Fitting a small helical binder to a globin surface

A surface that mixes charged and nonpolar groups asks a partner to cover hydrocarbon without stranding charges away from water. On the extracellular giant hemoglobin major globin subunit A2 of Oligobrachia mashikoi, one largely helical site sets methionine, leucine, alanine and glycine among arginines and acidic residues.

Target sequence: DCTSLNRLLVKRQWAEAYGEGTNRELLGNRIWEDLFANMPDARGLFSRVNGNDIDSSEFQAHSLRVLGGLDMCVASLDDVPVLNALLARLNSQHDSRGIPAAGYPAFVASAISAVRATVGARSFDNDAWNSCMNQIVSGISG

Starting 63-residue minibinder: GPTPEELKEIFALMRAYFKRRPGPTDAEVLRLYVFLDGEEPDMDEFNRLAADPALIDYLRRNI

The predicted pose of the binder on its target:
Amino acid sequence: DCTSLNRLLVKRQWAEAYGEGTNRELLGNRIWEDLFANMPDARGLFSRVNGNDIDSSEFQAHSLRVLGGLDMCVASLDDVPVLNALLARLNSQHDSRGIPAAGYPAFVASAISAVRATVGARSFDNDAWNSCMNQIVSGISG
Amino acid sequence: GPTPEELKEIFALMRAYFKRRPGPTDAEVLRLYVFLDGEEPDMDEFNRLAADPALIDYLRRNI
Repeated sequence: DCTSLNRLLVKRQWAEAYGEGTNRELLGNRIWEDLFANMPDARGLFSRVNGNDIDSSEFQAHSLRVLGGLDMCVASLDDVPVLNALLARLNSQHDSRGIPAAGYPAFVASAISAVRATVGARSFDNDAWNSCMNQIVSGISG
Repeated sequence: GPTPEELKEIFALMRAYFKRRPGPTDAEVLRLYVFLDGEEPDMDEFNRLAADPALIDYLRRNI
């Protein structure tokens, strides 16, 4: 359950991974390397942004946008009306691009793995992250 | 581009987000806008747009 305490833990650890002074490019690269290692067929979903070359100008711009979008979700975890409006807009964009809903859980798993690698496994709260990211994924319902 | 109603929704989401993240750079303002708009500029086009004072002033006036 994405409780008030779990939201605070997620926001704190996300700030350690994404906040001011962090290497946002590296965080993004960790997500995509994990996703494509575990789901190689997913690269085809990113052909518009040159998913075959994560170092490309196209893909790096995409990566930074996605991290910004994830920060919006995390920042809004405690404001359900705002979070729902954000997720509805994101779902509309992804429906128009034909991205399958099954891709969201895989991306979230890779995002969690990347944050854990960035902030360190010893301090990372798996239950908080899984519960709060599952709330975000379930809110993407189209 | 987005309809006037879509722009209102986009700007409302941006205002809510920047209330929690004050002091954004021009690049951060633009990045959120293109994310919500759904456009996918590469880094070269993104940097050119972020350096366009008319575009950046427009976005900042609305958030």

None of these binders has been made or assayed; structures and binding effects alike are predictions. Each mutant is built on and compared with the working design, the best so far, and its swaps are kept only where stated.

R21N replaces binder Arg21, a loop residue salt-bridged to target Asp71. The predicted effect on binding is a large impairment. The mutant cannot be placed reliably on the target, so loss of the bridge is only a possible cause.

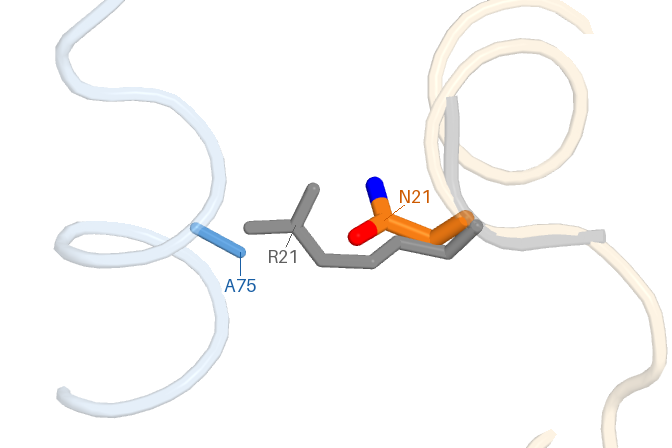
R21N near target Ala75, with the old binder laid onto the new pose, the old side chain gray, the new orange and the target blue. Only one of the repeated predictions is pictured each time, with dashes for its possible hydrogen bonds; the text follows the consensus of the predictions, so the two can differ.

L32A+D37A trims two residues in the binder's second helix: Leu32 rests on target Met72, and Asp37 grazes target Arg89 and Gln93. Were the binder to take on both, predicted binding would improve, and this becomes the working design. Both alanines only skim the same neighbors, so the contacts neither explain the gain nor assign it to one swap.

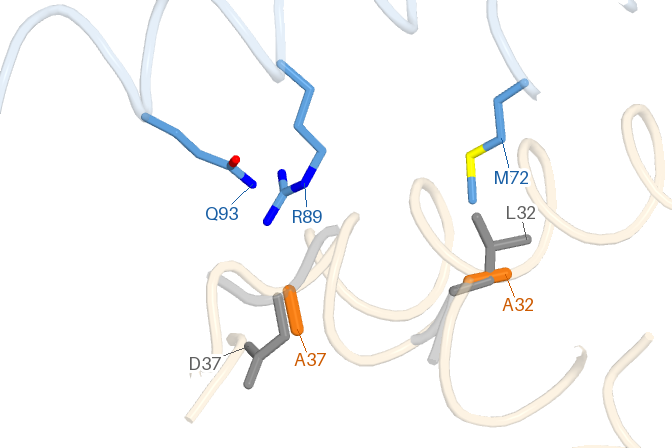
L32A+D37A with target Met72, Arg89 and Gln93.

R20H+R21W removes two binder arginines. Arg20, ending the first helix, contacts target Ala75 and bridges Asp78 and Asp79 near Lys11; Arg21 meets target Asp71 and Ala75. The pair leaves the modelled hold about as it was. Histidine finds no lasting partner and tryptophan just brushes Asp71, suggesting that these salt bridges are dispensable.

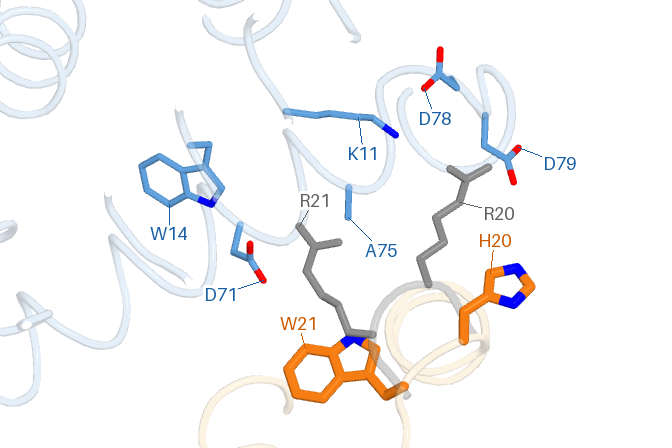
R20H+R21W with target Lys11, Trp14, Asp71, Ala75, Asp78 and Asp79.

Y17H+E40Y+P41H alters the first helix and the loop after the second. Binder Tyr17 hydrogen-bonds to target Asp71 and covers Met72 and Ala75, Glu40 bridges target Arg48 and Arg97, and the Pro41 backbone bonds to target Arg65. This mutant is predicted to be a far worse binder. His17 loses the hydrogen bond and Ala75, Tyr40 trades salt bridges for packing and hydrogen bonds, and His41 loses the backbone bond. Any of these could contribute.

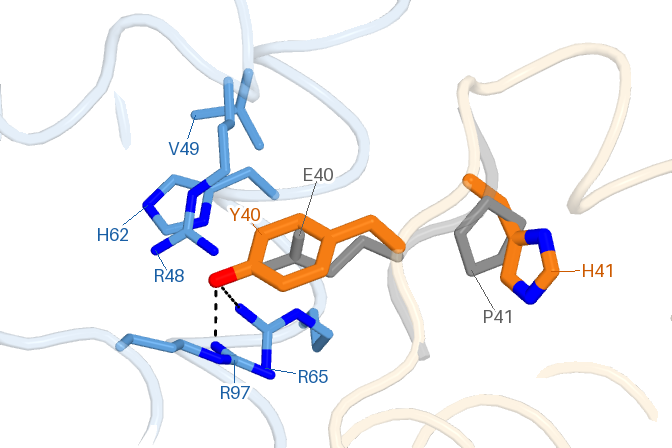
E40Y+P41H with target Arg48, Val49, His62, Arg65 and Arg97.

R20Q+E40D+M43Q changes the binder's salt-bridging Arg20 and Glu40, along with third-helix Met43, which lies against target Ser57, Gln60, Ala61 and Leu64. The computed result is a probable wash. Gln20 keeps target Ala75, Asp40 bridges target Arg48, Arg65 and Arg97, and Gln43 largely withdraws. Gains and losses may cancel.

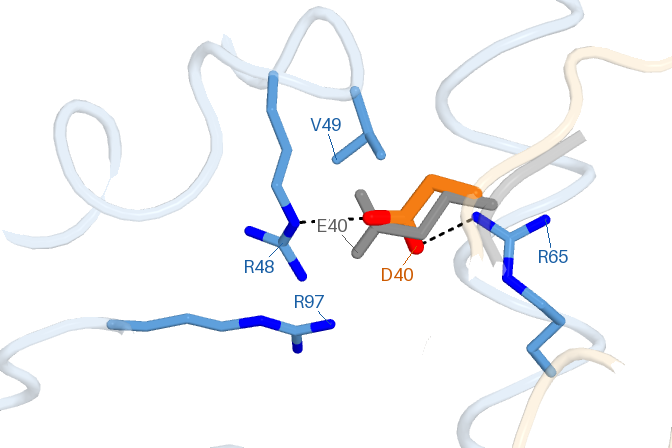
E40D with target Arg48, Val49, Arg65 and Arg97.

R21F takes binder Arg21 from target Asp71 and Ala75. With this swap, binding would be expected to stay about level. Phenylalanine makes no persistent contact, so the missing bridge alone seems unable to explain the asparagine result.

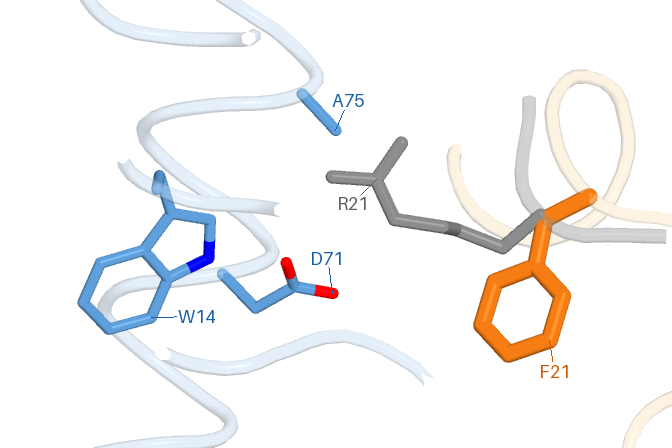
R21F with target Trp14, Asp71 and Ala75.

D42S neutralizes binder Asp42, a loop residue against target Ser57 and the like-charged Glu58. It leaves the predicted hold essentially unchanged. Serine makes little contact and binder Met43 loses its backbone bonds to Ser57, perhaps offsetting any relief from repulsion.

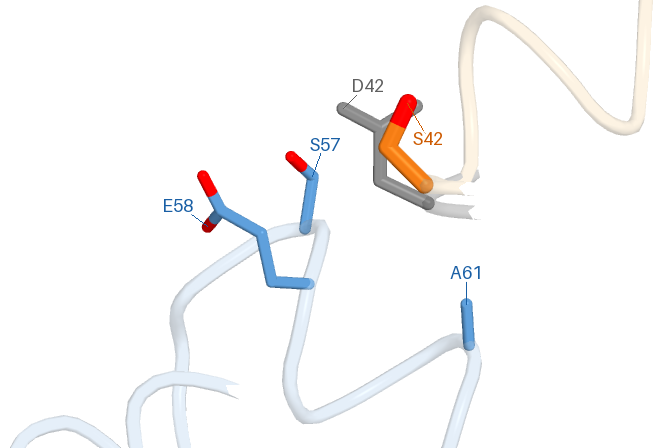
D42S with target Ser57, Glu58 and Ala61.

E40D+D42T changes two binder loop acids, Glu40 among the target arginines and Asp42 beside target Ser57 and Glu58. The mutant is a much poorer binder in the prediction. Asp40 bridges target Arg65 and Arg97 but misses Arg48, and Thr42 only grazes target Ala61. Each position has tolerated change before, so the threonine or the combination may be responsible.

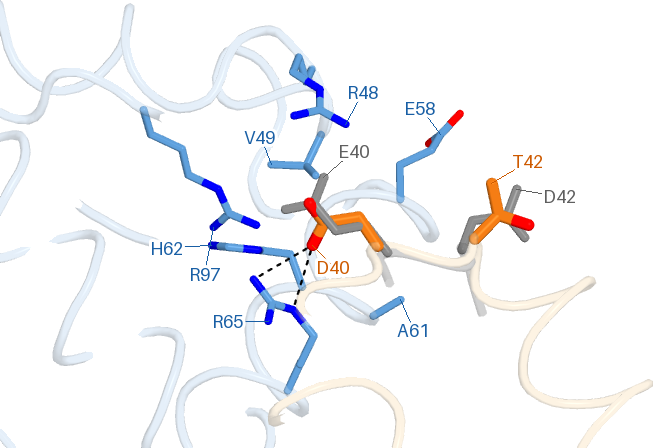
E40D+D42T with target Arg48, Glu58, Ala61, Arg65 and Arg97.

E28Y replaces Glu28 in the binder's second helix, the salt-bridge partner of target Arg24. The computed verdict is a probable impairment. Tyrosine lies against Arg24 and hydrogen-bonds to it, but a neutral ring seems a poor substitute for an opposite charge.

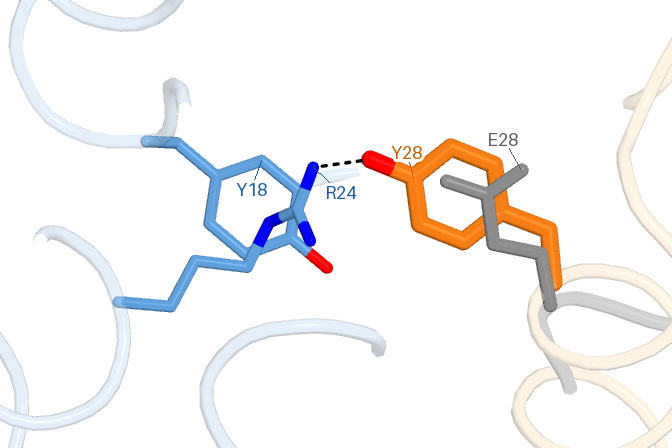
E28Y with target Tyr18 and Arg24.

R20Q alone removes the binder arginine that contacts target Ala75, Asp78 and Asp79 near Lys11. Were the binder to adopt it, modelled binding would improve, and it joins the working design. Glutamine retains only the packing against Ala75. Escaping repulsion from Lys11 while keeping that contact may outweigh the salt bridges, which are often worth little when exposed to water.

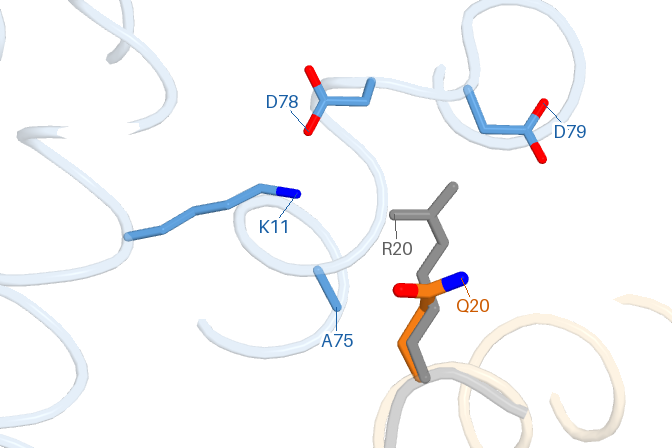
R20Q with target Lys11, Ala75, Asp78 and Asp79.

E6Q+D42V neutralizes binder Glu6, which skims target Arg89 from the first helix, and Asp42, beside target Ser57 and Glu58. It leaves the predicted hold far looser. Gln6 remains peripheral, while Val42 keeps only Glu58 and binder Met43 loses its bonds to Ser57. A disturbed loop is plausible, although D42S loses those bonds without penalty.

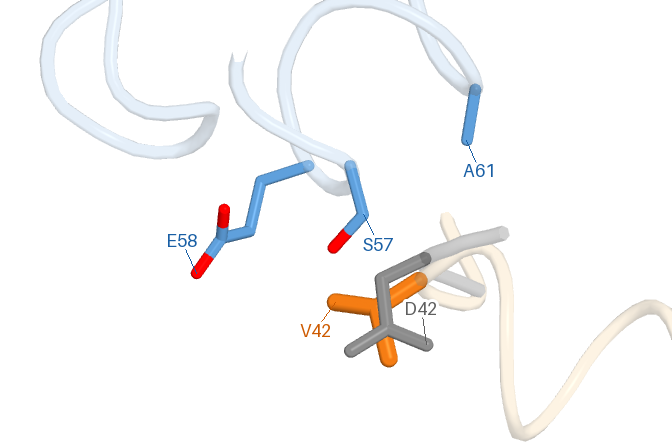
D42V with target Ser57, Glu58 and Ala61.

E28D+F35I+P41V changes binder Glu28, paired with target Arg24; second-helix Phe35, lying on target Arg65, Gly69, Met72 and Leu90; and Pro41, backbone-bonded to Arg65. The mutant is predicted to be a slightly better binder and becomes the working design. Asp28 and Val41 preserve the old interactions, Ile35 exchanges Leu90 for target Gly68, and binder Asp44 gains a backbone bond to target Ser57. Isoleucine may fit well where glycines leave the helix exposed, but no swap can be credited separately.

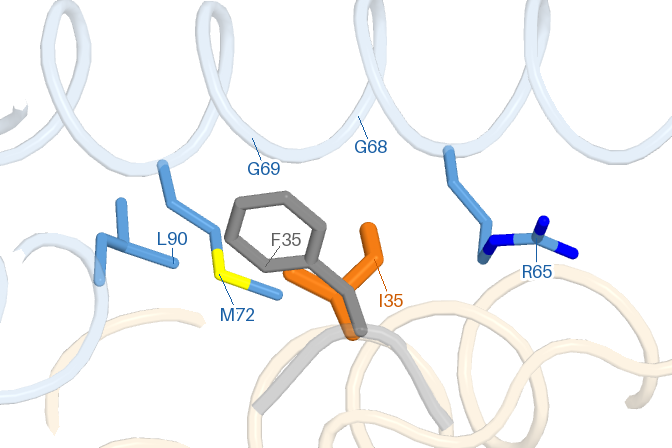
F35I with target Arg65, Gly68, Gly69, Met72 and Leu90.

V34G strips the side chain from binder Val34, which leans on target Arg65 from the second helix. The prediction is a severe impairment. No dependable bound arrangement emerges; glycine may both remove packing and destabilize the helix.

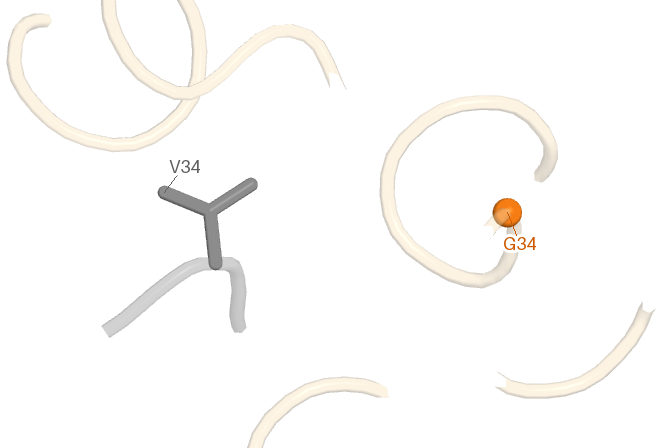
V34G, with the old binder laid onto the new pose and no target residue near enough to draw.

L36D+E40W replaces the binder's arginine-paired Glu40 and second-helix Leu36, which touches target Met72 and bonds through its backbone to Arg89 and Gln93. Taking on both would bring a predicted loss of binding. Asp36 stays against Met72 but loses Gln93, while Trp40 spreads over target Val49, Glu58, Ala61, His62 and Arg65. Broader packing apparently cannot repay lost salt bridges and a charge placed beside methionine.

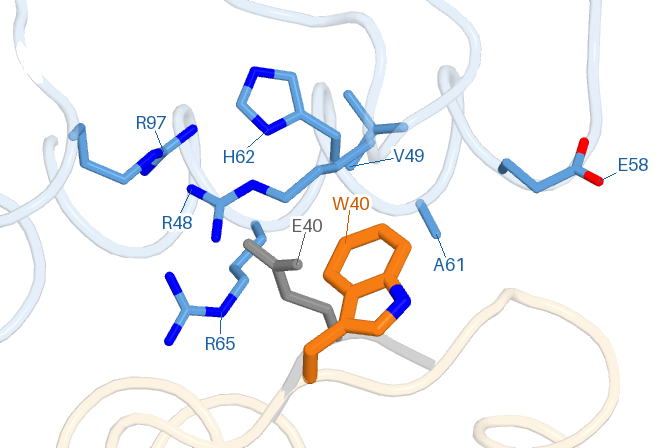
E40W with target Arg48, Val49, Glu58, Ala61, His62, Arg65 and Arg97.

L13Y+V34W enlarges binder Leu13, which meets target Ala85 and Leu86 from the first helix, and Val34, on target Arg65. The swaps leave the computed hold much weaker. Tyr13 keeps only Ala85, Trp34 scarcely meets Arg65, and binder Ile10 and Ala16 lose their packing. The rings may be too bulky to let the helices seat.

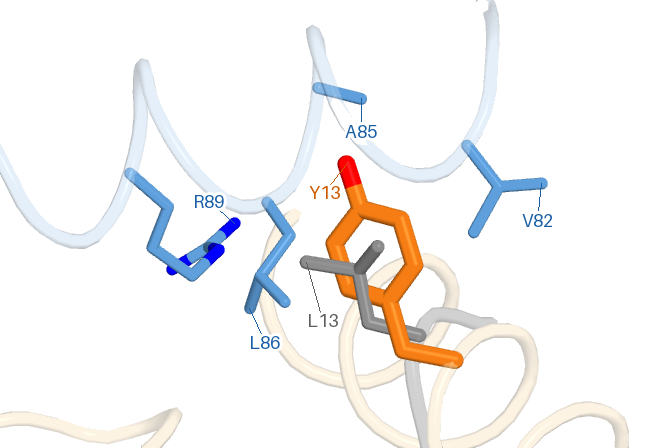
L13Y with target Val82, Ala85, Leu86 and Arg89.

Q20I+R31Y changes binder Gln20, on target Ala75, and second-helix Arg31, on target Leu64 near Arg24. This mutant is expected to bind less well than the working design. Ile20 keeps Ala75, and Tyr31 adds hydrogen bonds to the target backbone at Leu64 and Gly68. Binder Asp28 loses its bridge to Arg24, however, which may outweigh the additions.

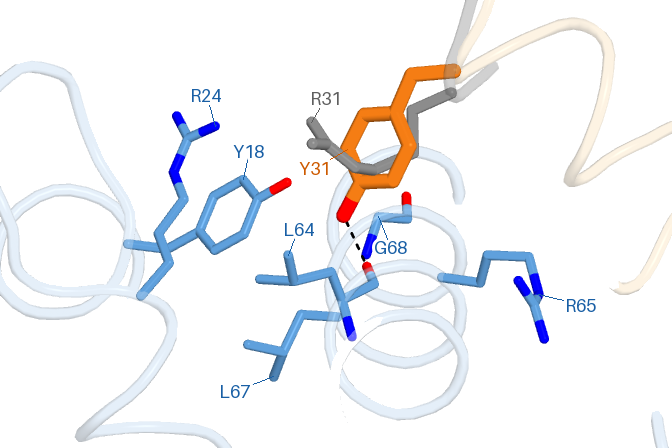
R31Y with target Arg24, Leu64, Arg65 and Gly68.

E39D+V41I+D42S alters the binder loop, where Glu39 brushes target Arg65, the Val41 backbone bonds to it, and Asp42 meets target Ser57 and Glu58. The predicted effect is a wash. All these contacts persist, suggesting room for modest substitutions.

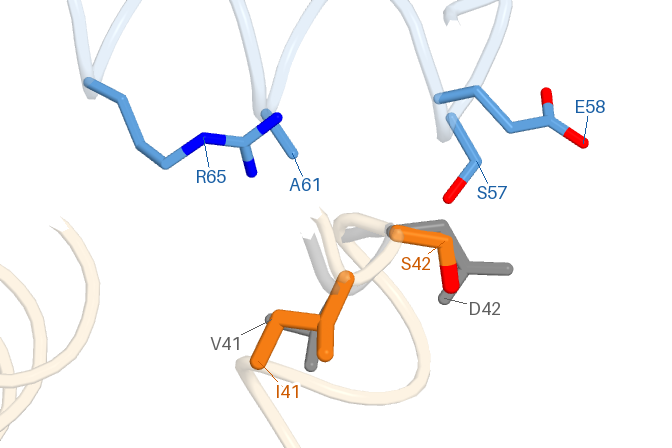
V41I+D42S with target Ser57, Glu58, Ala61 and Arg65.

E40D+M43D+D44E changes binder Glu40, bridging target Arg48 and Arg97; Met43, covering target Ser57, Gln60, Ala61 and Leu64; and Asp44, backbone-bonded to Ser57. Were the binder to carry all three, modelled binding would decline. Asp40 bridges only target Arg65, Asp43 retains only Ser57, and Glu44 has no stable partner. Reduced charge pairing and lost nonpolar packing are both plausible causes.

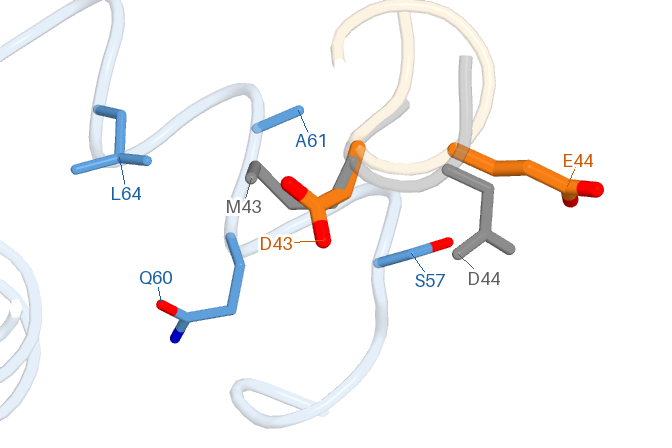
M43D+D44E with target Ser57, Gln60, Ala61 and Leu64.

The best design of the series carries R20Q+E28D+L32A+F35I+D37A+P41V and is predicted to bind far better than the start, with a confidently modelled interface.

Final sequence: GPTPEELKEIFALMRAYFKQRPGPTDADVLRAYVILAGEEVDMDEFNRLAADPALIDYLRRNI

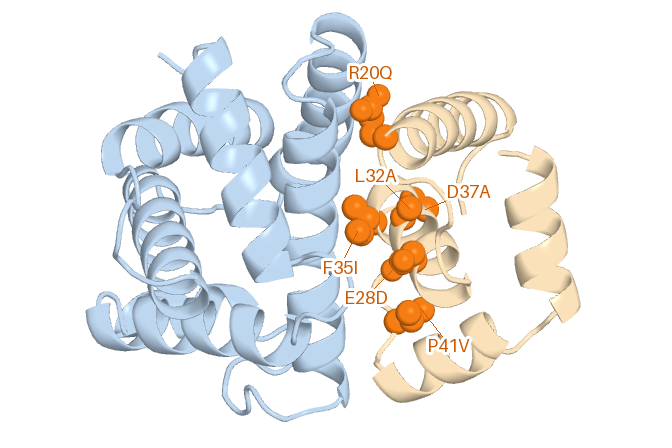
The final complex, with the target pale blue, the binder pale orange and side chains that differ from the start as orange spheres.

The predictions favor a binder with moderately sized nonpolar side chains at its center: Leu13 on target Ala85 and Leu86, Val34 on target Arg65, Ile35 and Leu36 around target Met72, and Met43 on target Ala61 and Leu64. Binder Tyr17 adds packing and a hydrogen bond to target Asp71, while backbone bonds reach target Ser57, Arg65, Arg89 and Gln93. Much of this evidence comes from combined swaps, so individual contributions remain uncertain.

Around that center, they favor acids at binder position 28, facing target Arg24, and position 40, where glutamate reaches target Arg48 and Arg97 more reliably than aspartate. Glutamine is preferred to arginine at binder position 20, and alanines at 32 and 37 are favored as a pair. Position 21 accepts arginine or an aromatic ring, and 42 accepts aspartate or serine. The predictions argue against asparagine at 21, tyrosine at 28 and glycine at 34. Less certainly, they disfavor aromatic rings at 13, 31, 34 and 40, acids at 36 and 43, and threonine or valine at 42.